# Reading side-chain swaps in a nanobody against a BlaI/MecI/CopY regulator

The target, a BlaI/MecI/CopY family transcriptional regulator from Bacillota: MNFEKLSQAEENLGELIWDNEPIKSSSLVDLCKEKYSWSKSTTYTLLRRIEKKGVFENKNSLVRSKMSREDYETRISNDFIEENYGGSLPKFLAAFTRKNRLTEEEIAQLEELIENHKEE

The starting nanobody: EVQLVESGGGLVQPGGSLRLSCAASGFDFEDGRMSWVRQAPGKGLEWVATIDEFYNTTDYVDSVKGRFTISRDNAKKSLYLQMNSLRAEDTAVYYCARHLFFGFPFIYRGQGTLVTVSS

Predicted complex (target, then binder):
């Protein structure tokens, strides 16, 4: 819907929110100071940005997500593949693996995903 | 074309130090989140440390906190990992890695540099 992609710093804040929500904004400031050494003003600035982007809300100093972590991941991955590879997952994987051989674990993960997709 | 080239690995005794380097080209290095990941013999990939563009914010896996330091030099398009107080469990191939997008389980990485910590 009406959301914008988060910057990488904003994703760091988002991870803390998804892991701790619902959370008071003051408690979030404390977590950000401990984990990232961010000032209160930095955290509050980022919080306003992610709220404006539609992924999180801060109402009465209580912060929670408007979009689950999984929904965000799905939308971001779909947007990336659409914008850069015309929506073609095989085209993306071919380009990605041209110089990157997949580990045995990565291959198993892909096989599992393909098998699960056949059953849905 | 994106290239990541790791260097600085070698054989070192426990308690020793190494500094890994990664030369990057083919993308906007300043806008990217960069990581070091490692793969111990017979194990999967383990995330080690991340640095992003916002205030050079860093994060580390617990097992290396206080011993490893990730840093970057945007002018040289280089990523570094200073490894101190090395332990046998730090033995692995270390990869410089670029994050493509949030939640993507596969990382774009170089060929790796081997670090062996052995008495």
């Amino acid at each position: 819907m009406n959301f914008e992609k988060l910057s990488q710093a904003e994703e760091n804040l988002g991870e803390l929110i998804w892991d701790n929500e619902p959370i008071k904004s003051s408690s979030l400031v404390d977590l950000c100071k401990e984990k990232y050494s961010w000032s209160k003003s930095t955290t509050y600035t980022l919080l306003r940005r992610i709220e404006k982007k539609g992924v999180f809300e801060n109402k009465n100093s209580l912060v929670r997500s408007k979009m689950s972590r999984e929904d965000y991941e799905t939308r971001i991955s779909n947007d990336f593949i659409e914008e850069n590879y015309g929506g073609s997952l095989p085209k993306f994987l071919a380009a990605f693996t041209r110089k990157n051989r997949l580990t045995e674990e990565e291959i198993a993960q892909l096989e599992e995903l393909i098998e699960n997709h056949k059953e849905e | 074309e994106v290239q990541l080239v790791e260097s600085g690995g070698g054989l070192v005794q426990p308690g020793g130090s190494l500094r890994l380097s990664c030369a990057a080209s083919g993308f906007d290095f300043e806008d990217g989140r960069m990581s070091w990941v490692r793969q111990a013999p017979g194990k999967g990939l383990e995330w080690v440390a991340t640095i992003d563009e916002f205030y050079n914010t860093t994060d580390y896996v617990d097992s290396v906190k206080g011993r490893f330091t990730i840093s970057r030099d945007n002018a040289k398009k280089s990523l570094y990992l200073q490894m101190n107080s090395l332990r046998a469990e730090d033995t692995a191939v270390y990869y410089c890695a670029r994050h493509l997008f949030f939640g993507f389980p596969f990382i774009y990485r170089g060929q790796g540099t081997l670090v062996t910590v052995s008495s």

The nanobody's CDR1 and CDR2 loops meet target residues around Q8–N12 and Y36–L46. Its CDR3 runs from the target's acidic E11, E15 and E73 across a hydrophobic patch containing F80, F92 and F96. Numbering is sequential along each chain, with no antibody scheme.

All structures and binding effects here come from computational prediction, not from experiments. Each trial makes swaps in the parent, the best design so far, and is compared with it.

## Trial 1: E53R/P105L/Y108M

What follows when a CDR2 charge reversal joins two CDR3 swaps?

The variant ranks lower. In the parent, Y108 rests on target F96 and N100, while E53 and P105 make little or no contact. The variant cannot be placed reliably, so the cause stays open.

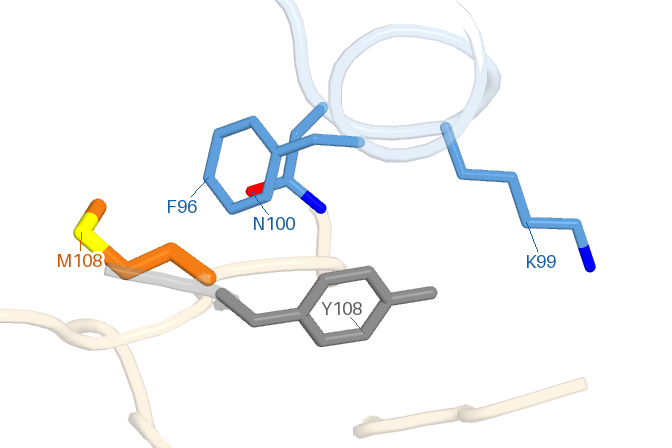
Y108M overlaid on the parent's pose near target F96, K99 and N100, with the old side chain gray, the new one orange and target residues blue. Only one of the repeated predictions is pictured each time, with dashes for its possible hydrogen bonds; a bond that most other predictions lack is treated as absent in the text.

## Trial 2: R33Y/F101T/F106Y

How do hydroxyl-bearing side chains fare in CDR1 and CDR3?

Predicted affinity falls. The parent's R33 pairs with target E11, F101 lies against target I76 and F80, and F106 against target F96 and L110. Lost charge or poorer hydrophobic packing could matter, but the new pose is uncertain.

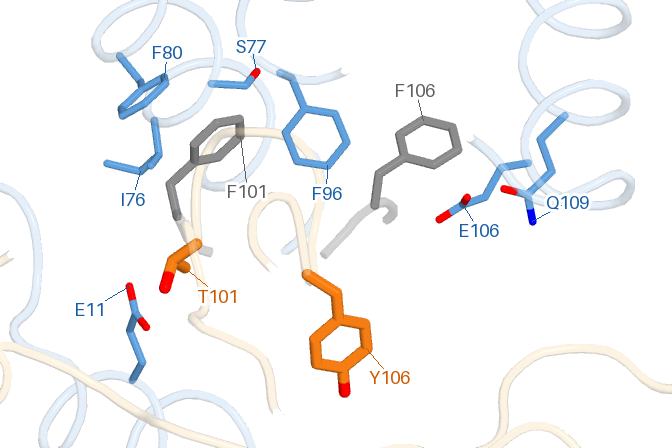
F101T/F106Y overlaid on the parent's pose, with target I76, F80 and F96.

## Trial 3: D31L/F106L/Y108W

Do two leucines and a tryptophan change the ranking?

This design ranks lower, with no dependable pose. Binder D31 only grazes target Q8, whereas binder F106 and Y108 both cover target F96. Resizing those CDR3 side chains may spoil their fit.

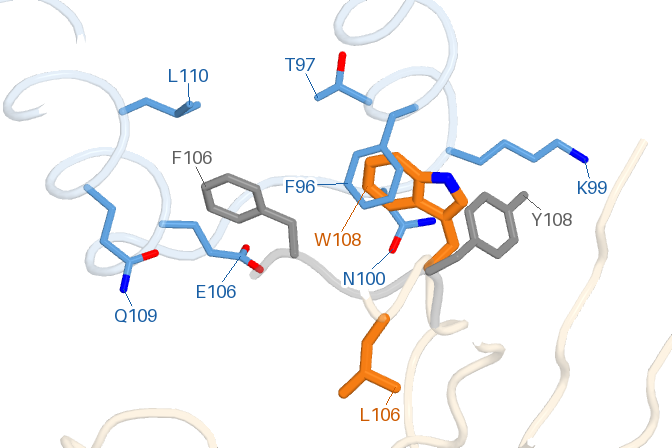
F106L/Y108W overlaid on the parent's pose, with target F96, N100 and L110.

## Trial 4: R33Y/I107D

What if CDR1 loses a positive charge and CDR3 gains a negative one?

Predicted binding is reduced. Besides its salt bridge, the parent's R33 hydrogen-bonds to target Q8 and N12, while its I107 is peripheral. Disrupting the arginine's network is plausible, though no trustworthy pose shows it.

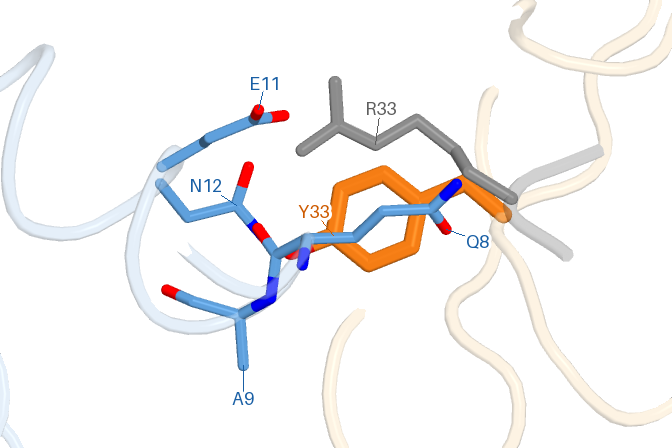
R33Y overlaid on the parent's pose, with target Q8, E11 and N12.

## Trial 5: F54E

How does glutamate compare with phenylalanine in CDR2?

Predicted affinity rises sharply, and this variant becomes the parent. Binder F54 lies against target A9, W38, T42 and L46. Its replacement hydrogen-bonds to target S7 and the A9 backbone, while binder Y55 picks up target A9 and L46. The carboxylate probably suits this helix start, where backbone NH groups lack partners.

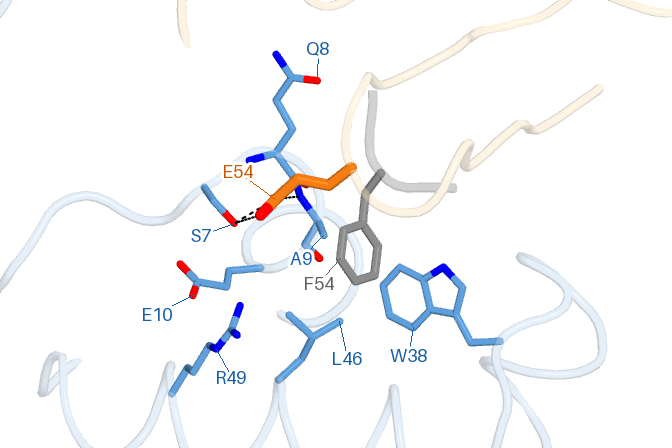
F54E with target S7, A9, W38, L46 and R49.

## Trial 6: G32T/L100F/G103M

What does added bulk in CDR1 and CDR3 do?

The modelled interaction gets much weaker. The parent's G32 and G103 skim target Q8 and E73, respectively, and its L100 meets target F92 and F96. Replacing glycines may crowd or strain the loops, but the pose is too doubtful to tell.

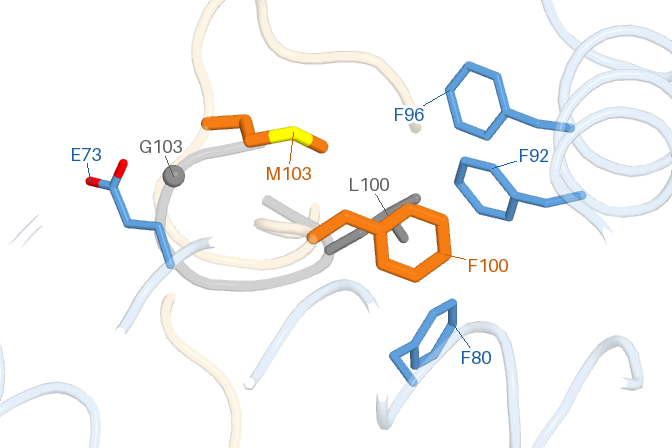
L100F/G103M with target E73, F80, F92 and F96.

## Trial 7: Y55G

Does removing this CDR2 side chain matter?

The swap is predicted to diminish binding greatly. Tyrosine's packing against target A9, T42 and L46 disappears, as do hydrogen bonds from binder D52 and E54 to target N12 and S7. The ring seems to steady its neighbours too.

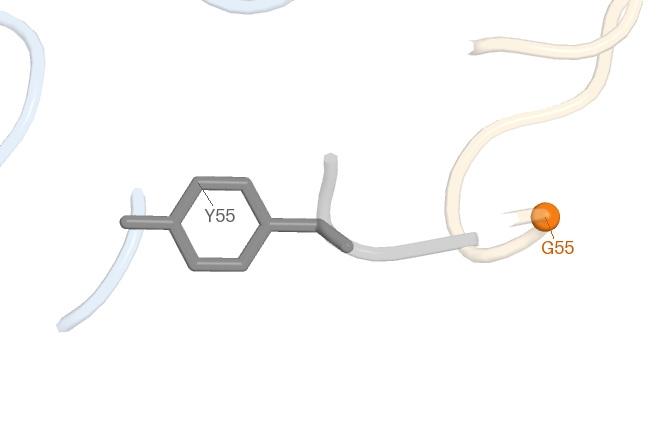
Y55G, with the parent overlaid on the new pose.

## Trial 8: L100F

What does this CDR3 swap do alone?

Predicted binding is essentially unchanged, so the parent stays. Phenylalanine keeps leucine's contacts with target F92 and F96 and adds F80, without evident benefit. This tolerance points toward the glycine swaps as the trouble in trial 6.

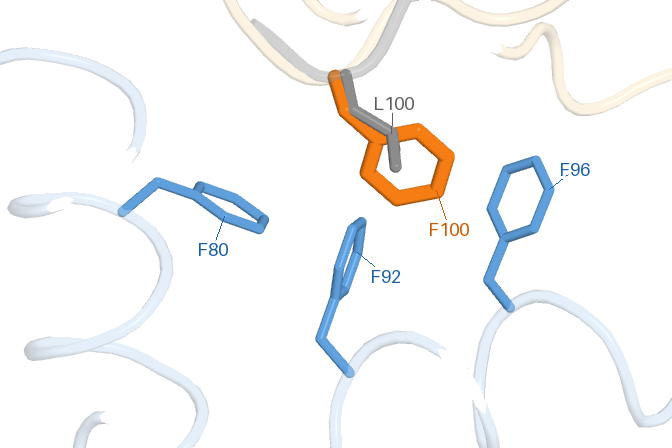
L100F with target F80, F92 and F96.

## Trial 9: G32S/H99R/I107F

Where does a CDR1 serine with two CDR3 swaps rank?

It ranks higher, and all three swaps carry forward. Binder S32 and F107 hardly reach the target, and R99 has no stable partner there. Binder E53 gains hydrogen bonds to the backbone of target Q8 and A9, while binder D59 loses its salt bridge to target K35. The benefit may be indirect, since the swapped residues' contacts do not explain it.

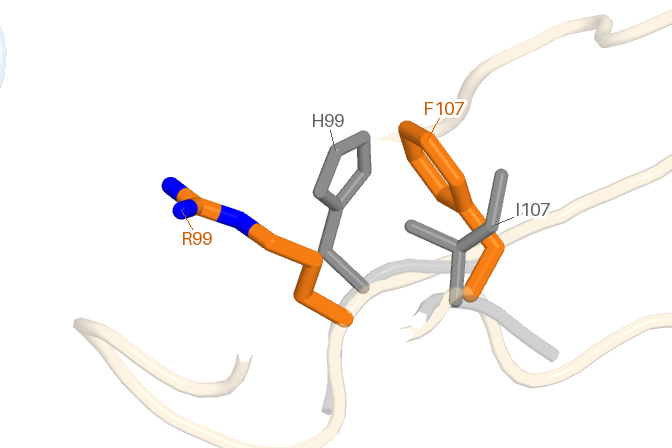
The H99R/I107F swaps in the binder.

## Trial 10: S32Q/F102R

What happens with glutamine in CDR1 and arginine replacing a CDR3 ring?

The modelled interaction gets stronger, making this the parent. Binder F102 sits among target E11, E15 and E73, and R102 forms salt bridges with these acids despite the nearby positive charge of target R69. Charge matching is the likely reason, although the peripheral binder Q32 may contribute.

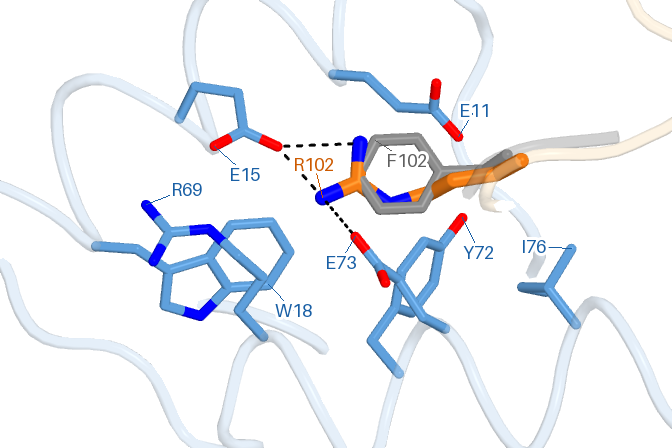
F102R with target E11, E15, R69 and E73.

## Trial 11: R33Y/F101Y

How does a tyrosine in each of CDR1 and CDR3 fare?

Predicted affinity falls steeply. Binder Y33 touches target Q8 but lacks arginine's hydrogen bonds to Q8 and N12. Binder Y101 hydrogen-bonds to target S77 but leaves target F80 and F92. Either loss could be responsible.

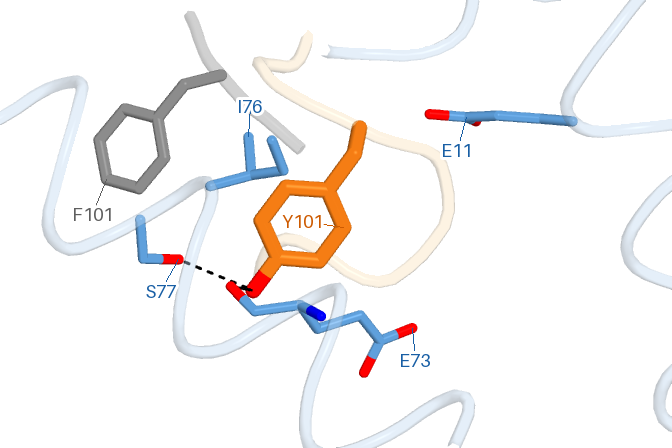
F101Y with target E73, I76 and S77, the parent overlaid on the new pose.

## Trial 12: Y55R

Can arginine stand in for the CDR2 tyrosine?

Predicted binding is reduced. The ring's packing against target T42 and L46 goes, and arginine finds no lasting contact. A flexible, charged chain probably suits this partly nonpolar surface less well.

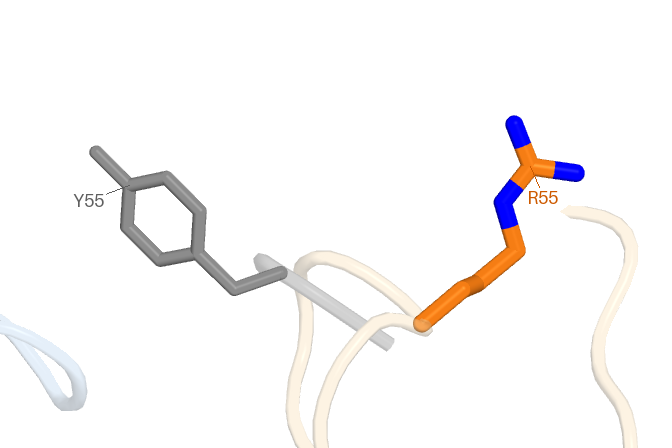
Y55R, with the parent overlaid on the new pose.

## Trial 13: E54D

What comes of shortening this CDR2 acid?

The shorter version ranks lower. In the current parent, E54 forms a salt bridge with target R49, whereas D54 keeps only the packing against target A9. Reach appears to count as well as charge.

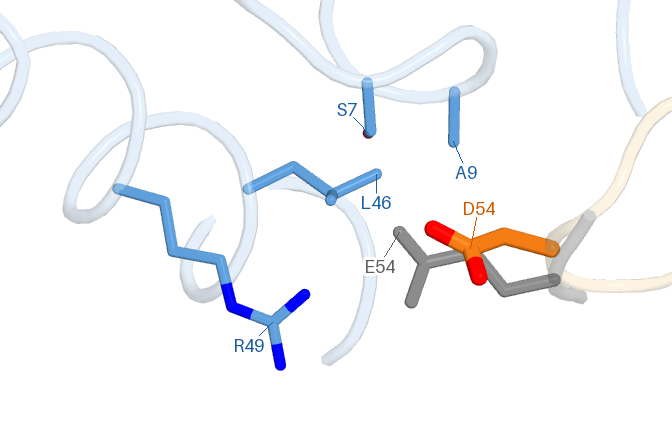
E54D with target S7, A9, L46 and R49.

## Trial 14: R33Y/E54W/R102K

What results from one swap in every CDR?

Together they are predicted to diminish binding severely. Binder W54 loses the bridge to target R49, and binder K102 bridges target E15 and E73 but no longer E11. Binder Y33 retains some hydrogen bonding to target Q8 and N12. The cost may be shared.

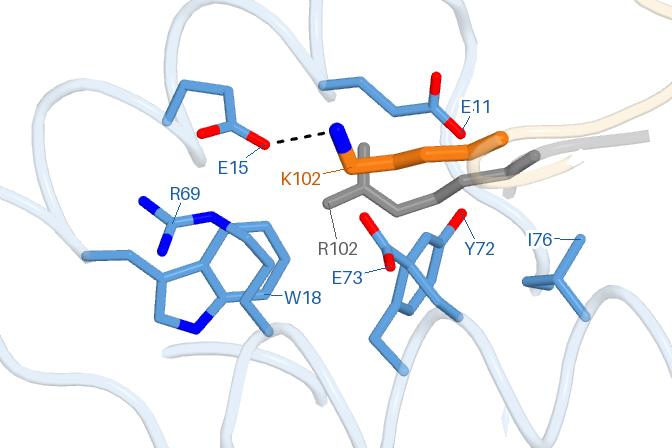
R102K with target E11, E15, W18 and E73.

## Trial 15: E53G/F106L

How do smaller side chains in CDR2 and CDR3 compare?

Predicted affinity falls. Glycine gives up binder E53's hydrogen bonds to target S7, Q8 and A9, while binder L106 still lies against target F96. The lost polar bonds look the likelier cause, though neither swap is tested alone.

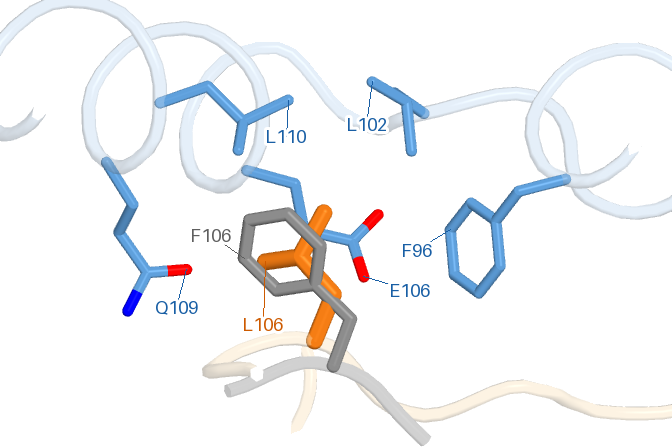
F106L with target F96, L102, Q109 and L110.

## Trial 16: R33N/Y55Q

What do amides bring to CDR1 and CDR2?

The pair ranks far lower. Binder N33 touches target Q8 without hydrogen bonding, and binder Q55 leaves target T42 and L46. Polar anchoring and packing seem to suffer together.

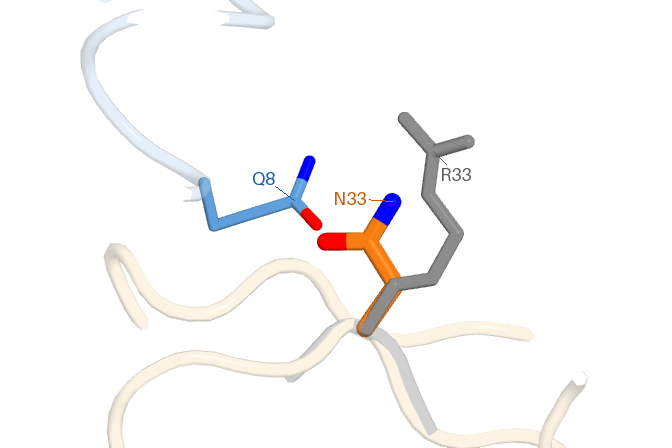
R33N with target Q8, the parent overlaid on the new pose.

## Trial 17: Y55H/T57I/Y108L

How does the design respond to two CDR2 swaps and a CDR3 leucine?

Predicted binding is greatly reduced. Binder H55 meets target W38 instead of T42 and L46, and binder I57 lacks the hydroxyl for a hydrogen bond to target W38. Binder L108 keeps target F96 but loses K99 and N100. Each change may play a part.

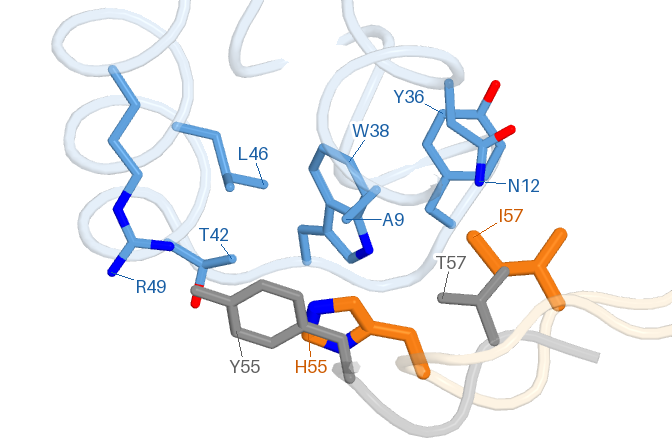
Y55H/T57I with target Y36, W38, T42 and L46.

## Trial 18: D52L/Y55L/F107N

What about two CDR2 leucines with a CDR3 asparagine?

The modelled interaction gets far weaker. Binder L52 trades a hydrogen bond to target N12 for packing, and binder L55 reaches target W38 and T42 but not L46. A backbone hydrogen bond from binder N107 to target N100 apparently cannot compensate.

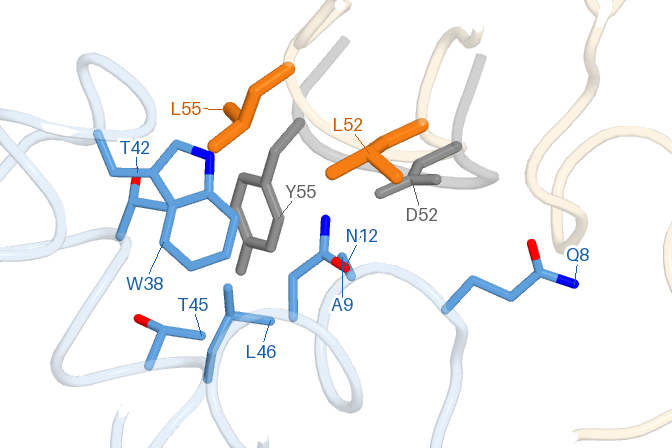
D52L/Y55L with target A9, N12, W38 and T42.

## What this target wants

The best design comes from trial 10 and carries G32Q/F54E/H99R/F102R/I107F. It ranks far higher than the start, and its interface is predicted with moderate confidence.

Its sequence: EVQLVESGGGLVQPGGSLRLSCAASGFDFEDQRMSWVRQAPGKGLEWVATIDEEYNTTDYVDSVKGRFTISRDNAKKSLYLQMNSLRAEDTAVYYCARRLFRGFPFFYRGQGTLVTVSS

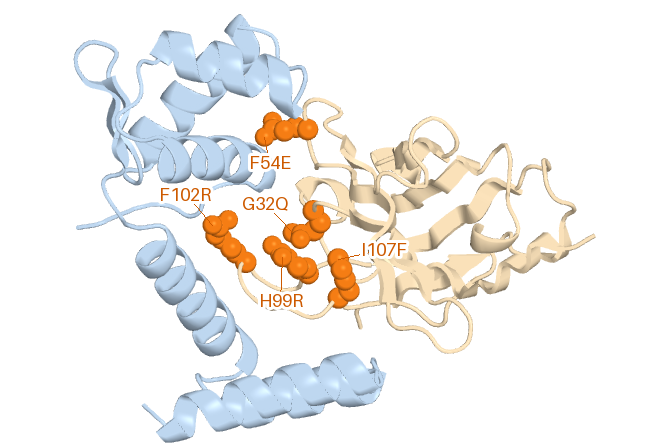
The final complex, with the target pale blue, the binder pale orange and side chains that differ from the start as orange spheres.

Around target S7–N12, the predictions favor hydrogen-bonding side chains at binder R33, D52 and E53. Single swaps give the clearest support for glutamate at binder position 54, long enough to reach target R49, and for tyrosine at 55 against target T42 and L46.

In CDR3, they favor arginine at 102 facing target E11, E15 and E73. Hydrophobic and aromatic binder residues L100, F101, F104, F106 and Y108 cover the target's F80, F92 and F96 patch, and binder position 100 also accepts phenylalanine.

The predictions argue against a ring or a shorter acid at binder position 54, and against replacing Y55. Less firmly, because the evidence comes from combined swaps, they discourage replacing binder R33, D52, E53, F101, F106 or Y108, or adding bulk at G103.